The target was a pectinesterase inhibitor domain-containing protein from Salicaceae.

Target sequence: MKPVTSFFLFSATLSLTFFFHPSVAKGSTNLIQEVCTKTHNKVNCVASLESNPDSKQANLQQLGIIALNLASTKATNTSLYIKTTLLSNKTLGPVNEQALEDCSDQYLDAIQQLDDSLAALLANATNDVRAWVRAAVADVESCENGFKKQVPGQQMLLSSRNAVFRQLCNNVLVINKLLSQTSAGSN

Starting minibinder: SEEDKQLAKKLRLEKFLTESTIKALEKLKIILEEARKDKTDNSERAKIRRRFWERYKPGGDIFGVLEAAKEYLEERVEEIEAMQEELAQ

Structures and outcomes were computed, not measured, with each verdict on binding resting on a predicted interface score.

## Step 1: F16A + A24E

The pair F16A + A24E, in the binder's first helix, scored below the starting design, which remained the template. One swap removed an aromatic ring and the other added a negative charge. Neither design could be placed reliably on the target, so contacts could not explain the result.

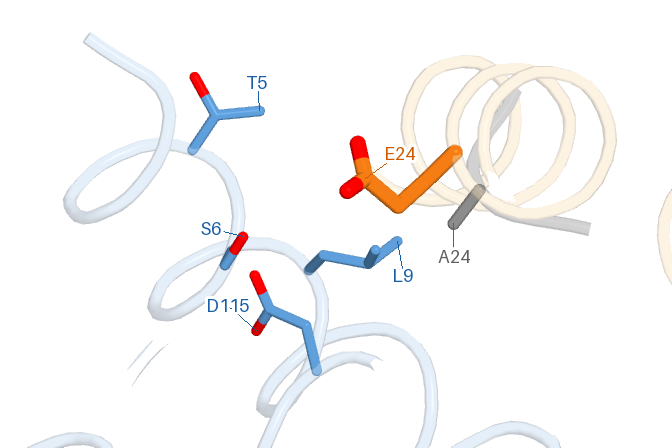
A24E near target T5, S6, L9 and D115 (blue), with the old binder laid onto the new pose, the old side chain gray and the new one orange. These views use one predicted model apiece and draw its polar contacts as dashes; the text follows the consensus of the predictions, so the two can differ.

## Step 2: F16M + D61T

F16M + D61T was inferior by the score. A flexible methionine replaced the ring, and a binder loop lost an acidic side chain. The binding mode stayed uncertain, and neither swap could be blamed individually.

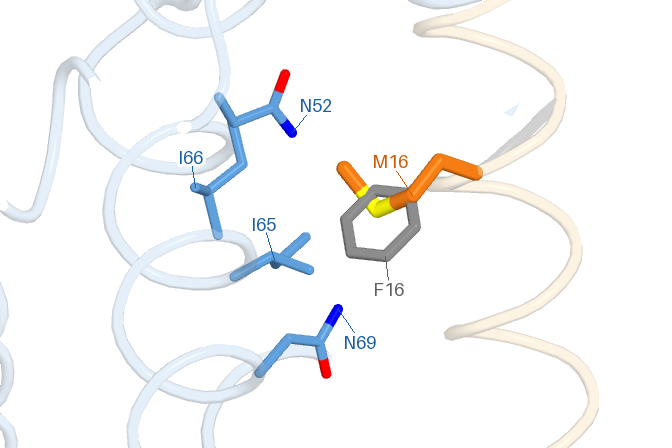
F16M with target N52, I65, I66 and N69.

## Step 3: A24S

On its own, A24S was predicted to be harmful. Serine is more polar than alanine and less favorable in a helix. Either property might have mattered, but there was no trustworthy complex to check against.

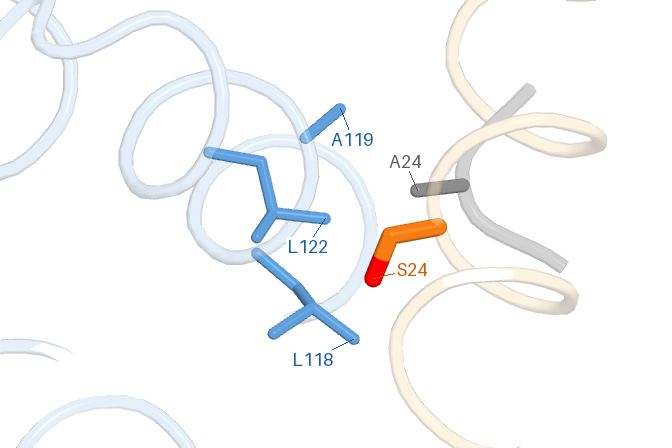
A24S beside target L118, A119 and L122.

## Step 4: L13Y

L13Y scored below the template too. It put a larger, hydroxyl-bearing aromatic on the first helix, but the binder's placement was again too uncertain to suggest a cause.

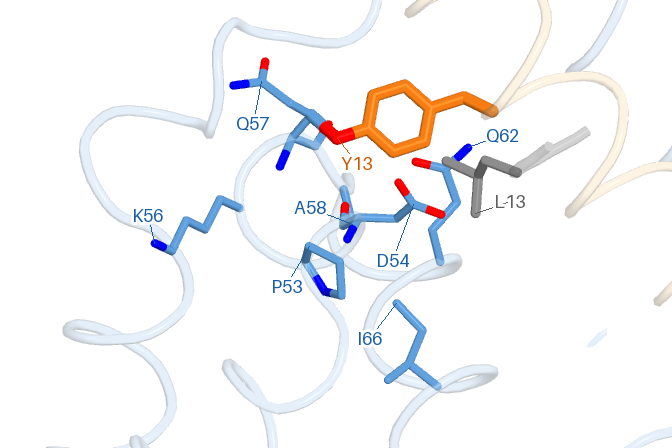
L13Y among target residues including D54, Q57, Q62 and I66.

## Step 5: K27R

With K27R the modelled interface improved, and this variant became the template. The binder now had a credible position, with R27 of its first helix lying against target D115 and D116 and forming a salt bridge to D116. Since lysine is also positive, the benefit probably came from arginine's longer reach and broad guanidinium group, which pairs well with carboxylates.

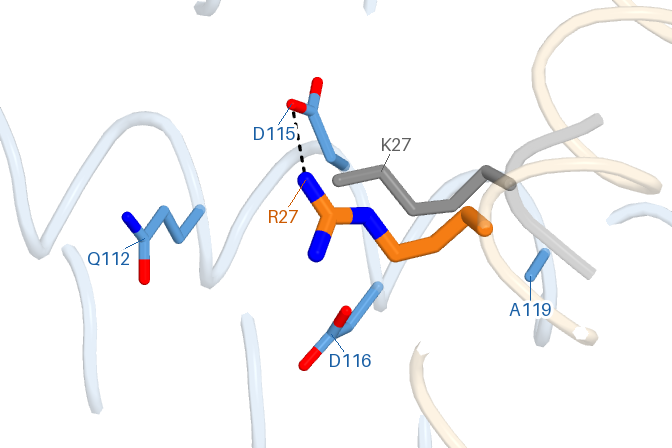
K27R with target Q112, D115, D116 and A119.

## Step 6: L13F

L13F was superior by the score and was kept. Leucine had touched only target D54, whereas phenylalanine also reached Q57, A58, Q62 and I66. That broader fit apparently outweighed a lost contact between binder L17 and target I65. Tyrosine's hydroxyl may have suited this patch less well in step 4, although that swap was made without R27, so the comparison was imperfect.

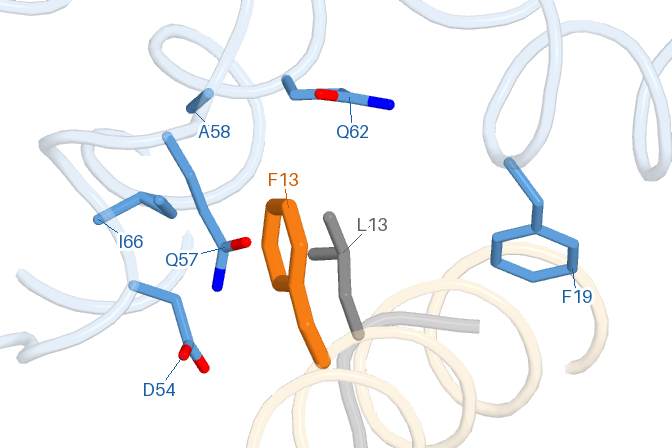
L13F with target F19, D54, Q57, A58, Q62 and I66.

## Step 7: T18I

T18I scored about level with the template and was not retained. The first-helix threonine had rested against target F19, while isoleucine found no lasting partner. The binder shifted, bringing its R45 to target Q112 and separating its V65 from target F7, with no evident net benefit.

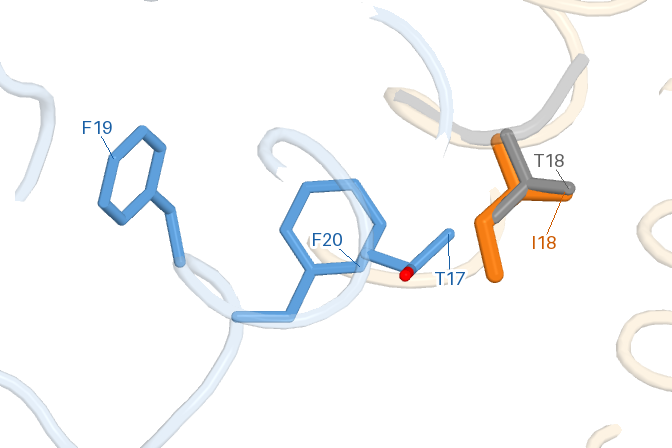
T18I near target T17, F19 and F20.

## Step 8: F16Y + L66A

Together, F16Y + L66A were predicted to be helpful, and both entered the template. F16 had contacted target I65, I66 and N69. Y16 gave up I65, kept the others and added a hydrogen bond to N69. As the binder moved, its S20 also hydrogen-bonded to N69 and its R45 met target Q112, while its L17 and V65 left target F18 and F7, respectively.

Better pairing with the N69 amide was a plausible explanation. Binder position 66, in the third helix, made no stable target contact either way, but an indirect contribution could not be excluded.

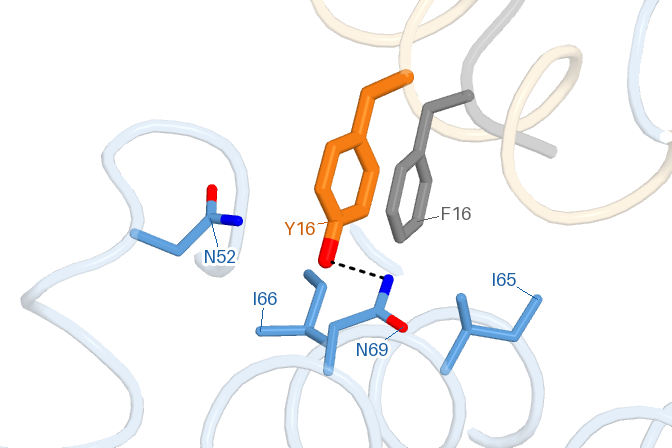
F16Y beside target N52, I65, I66 and N69.

## Step 9: F52W

F52W, in the second helix, scored above the template and was carried forward. Phenylalanine had sat against target A120, D128 and W132. Tryptophan lay against A119, A120 and W132 and hydrogen-bonded to D128. Its indole offers both a broad nonpolar face and an NH donor, which likely suited this hydrophobic patch with an acidic edge.

Nearby, binder I48 traded target A131 for D128, binder R45 left target Q112, and binder R55 lost its salt bridge to D128.

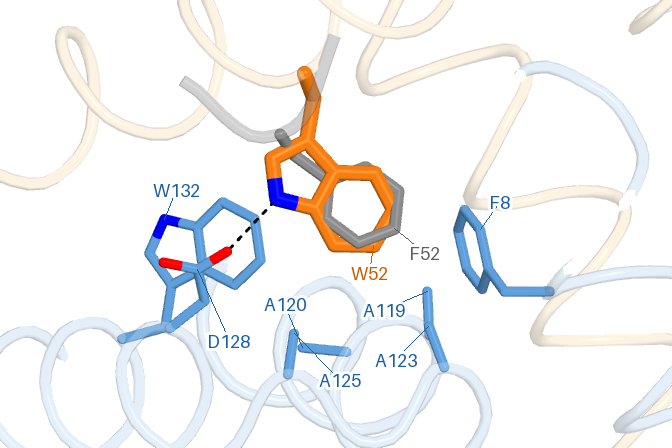
F52W among target residues including A119, A120, D128 and W132.

## Step 10: T21I + Y56F

T21I + Y56F was predicted to be harmless but no improvement, so the template stood. Binder T21 had only grazed target L122, and isoleucine made fuller contact. Binder F56 reached target F7, where tyrosine had lacked a consistent partner. These nonpolar gains may have been offset by binder I31 losing target W132.

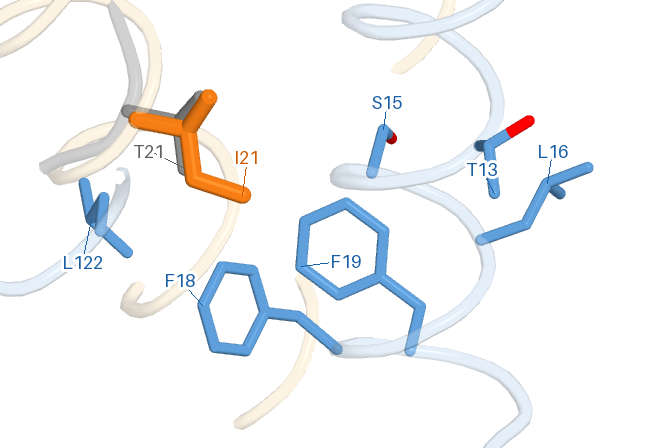
T21I with target residues including F18, F19 and L122.

## Step 11: S20M

The score barely moved with S20M, and serine stayed. Methionine replaced the hydrogen bond to target N69 with packing against I65 and N69, suggesting a roughly even trade between a small polar group and a larger nonpolar one.

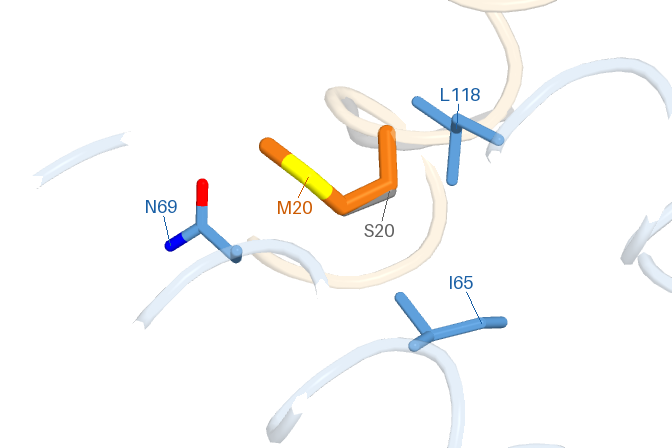
S20M with target I65, N69 and L118.

## Step 12: A35G + R49K

The modelled interface improved with A35G + R49K, and both swaps were adopted. In the second helix, K49 preserved arginine's salt bridge to target D116 and added contact with W132, perhaps by laying its methylene chain along the ring. Binder R27 lost a hydrogen bond to the backbone of target Q112. First-helix position 35 had no persistent target contact before or after, but neither swap was tested alone, so the credit stayed with the pair.

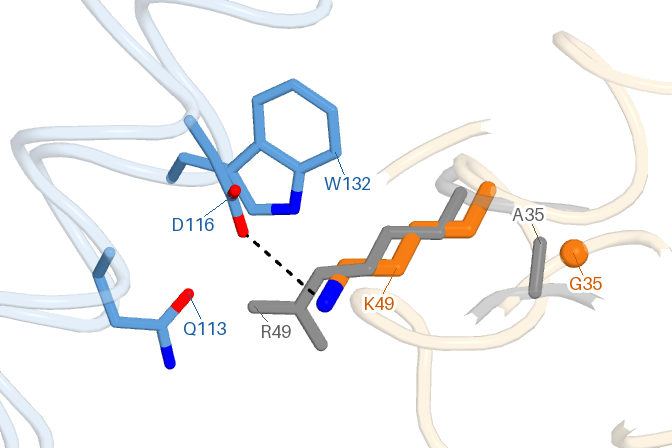
R49K and A35G, shown with target Q113, D116 and W132.

## Step 13: R55P

R55P was about equal by the score and was left out. The second-helix arginine had no regular partner on the target by then. Proline touched target K2, as did binder Y56, and binder I62 met target V4, while binder R27 lost target A119. Proline tends to disrupt helices, which might have cancelled any gain.

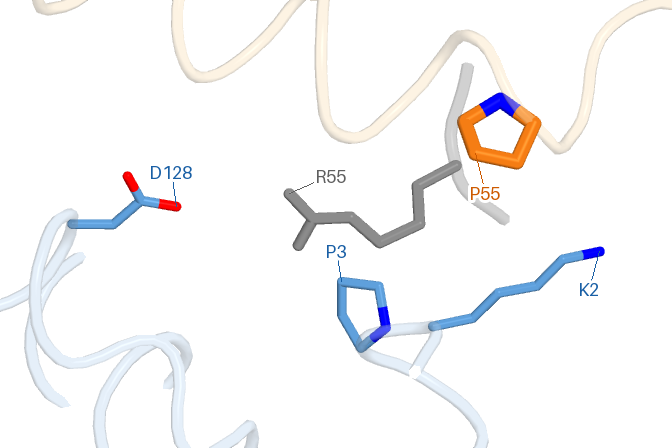
R55P near target K2, P3 and D128.

## Step 14: I48R + L73K

I48R + L73K was predicted to be neutral, leaving the template unchanged. R48 kept isoleucine's contacts with target D128 and W132, reached A131 and formed a salt bridge to D128. K73 hydrogen-bonded to target H21, whereas leucine had been unengaged.

In the shifted complex, binder W52 gained packing with target A125 and D128, and binder R55 regained its bridge to D128. However, binder T21, R45 and K49 lost packing with target L122, Q113 and W132, respectively, possibly balancing those additions.

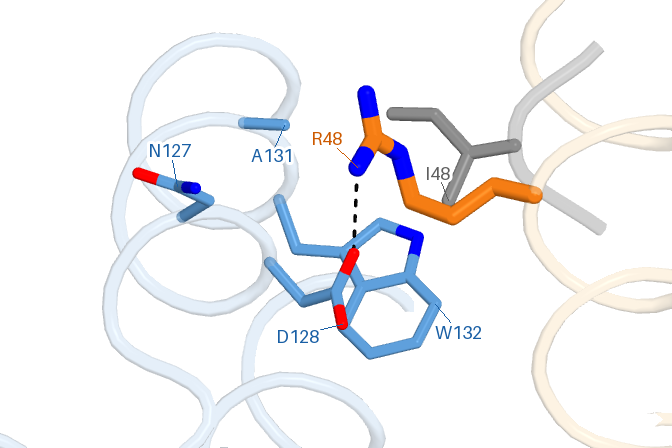
I48R with target N127, D128, A131 and W132.

## Step 15: R76I

R76I left the score essentially unchanged and was not kept. Neither side chain at this third-helix position engaged the target consistently. The binder nevertheless moved, with its T21, A24 and L25 meeting target F20 while its A24 and R27 lost target L122 and A119, respectively.

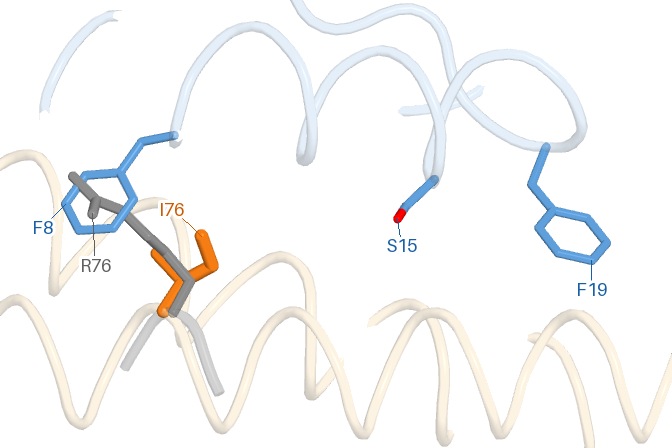
R76I with target F8, S15 and F19.

## Step 16: A24F + L73H

With A24F + L73H the modelled interface deteriorated, and the pair was dropped. Binder A24 had nestled against target L118, A119 and L122, and phenylalanine exchanged L118 for T13. H73, unlike leucine, reached target T13 and L14. The repositioned binder gained contacts from its W52 to target A119 and its A69 to target F10, but its T21 left L122. The ring at 24 may have been too bulky for a close helix contact, though L73H could also have contributed.

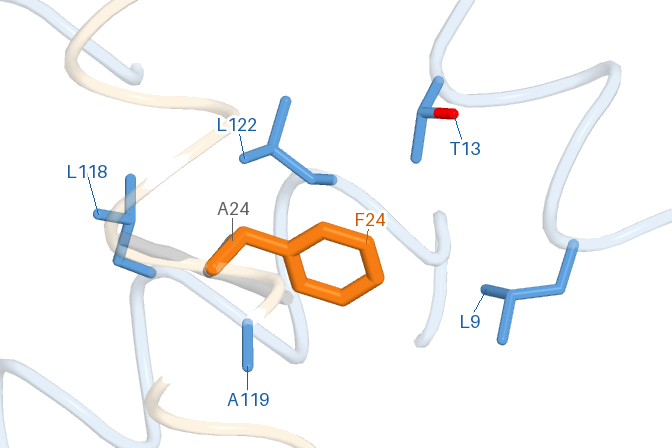
A24F with target L9, T13, L118, A119 and L122.

## What the predictions favored

The best design was the template from step 12, carrying L13F + F16Y + K27R + A35G + R49K + F52W + L66A. It scored far above the start, and its interface was predicted with confidence.

Final sequence: SEEDKQLAKKLRFEKYLTESTIKALERLKIILEEGRKDKTDNSERAKIKRRWWERYKPGGDIFGVAEAAKEYLEERVEEIEAMQEELAQ

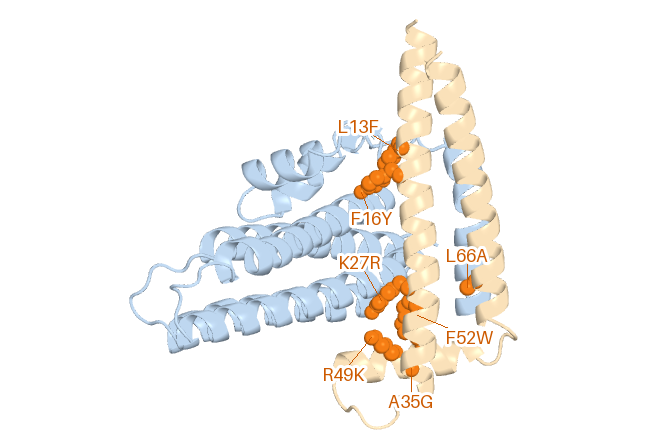
The whole final complex, with the target pale blue, the binder pale orange and side chains that differ from the start as orange spheres.

The binder's first two helices carried most of the modelled interface. Along the first, the predictions favored phenylalanine at 13 for the patch around target Q62 and I66, and tyrosine at 16 (introduced with L66A) for target N69. Position 20 accepted serine or methionine. Small, nonpolar alanine looked best at 24, opposite target L118, A119 and L122.

Around the target's aspartates, the favored design was basic: binder R27 and K49 paired with target D116, and binder R12, R45 and R51 with target D54, D109 and D128, respectively. Tryptophan was preferred at binder position 52, where it hydrogen-bonded to D128 and joined binder I31 and I48 against target W132.

The predictions argued against polar or bulky residues at binder position 24 and against removing the ring at 16, although among those swaps only A24S was tested alone. Extra contacts with the target's N-terminal stretch brought no predicted gain.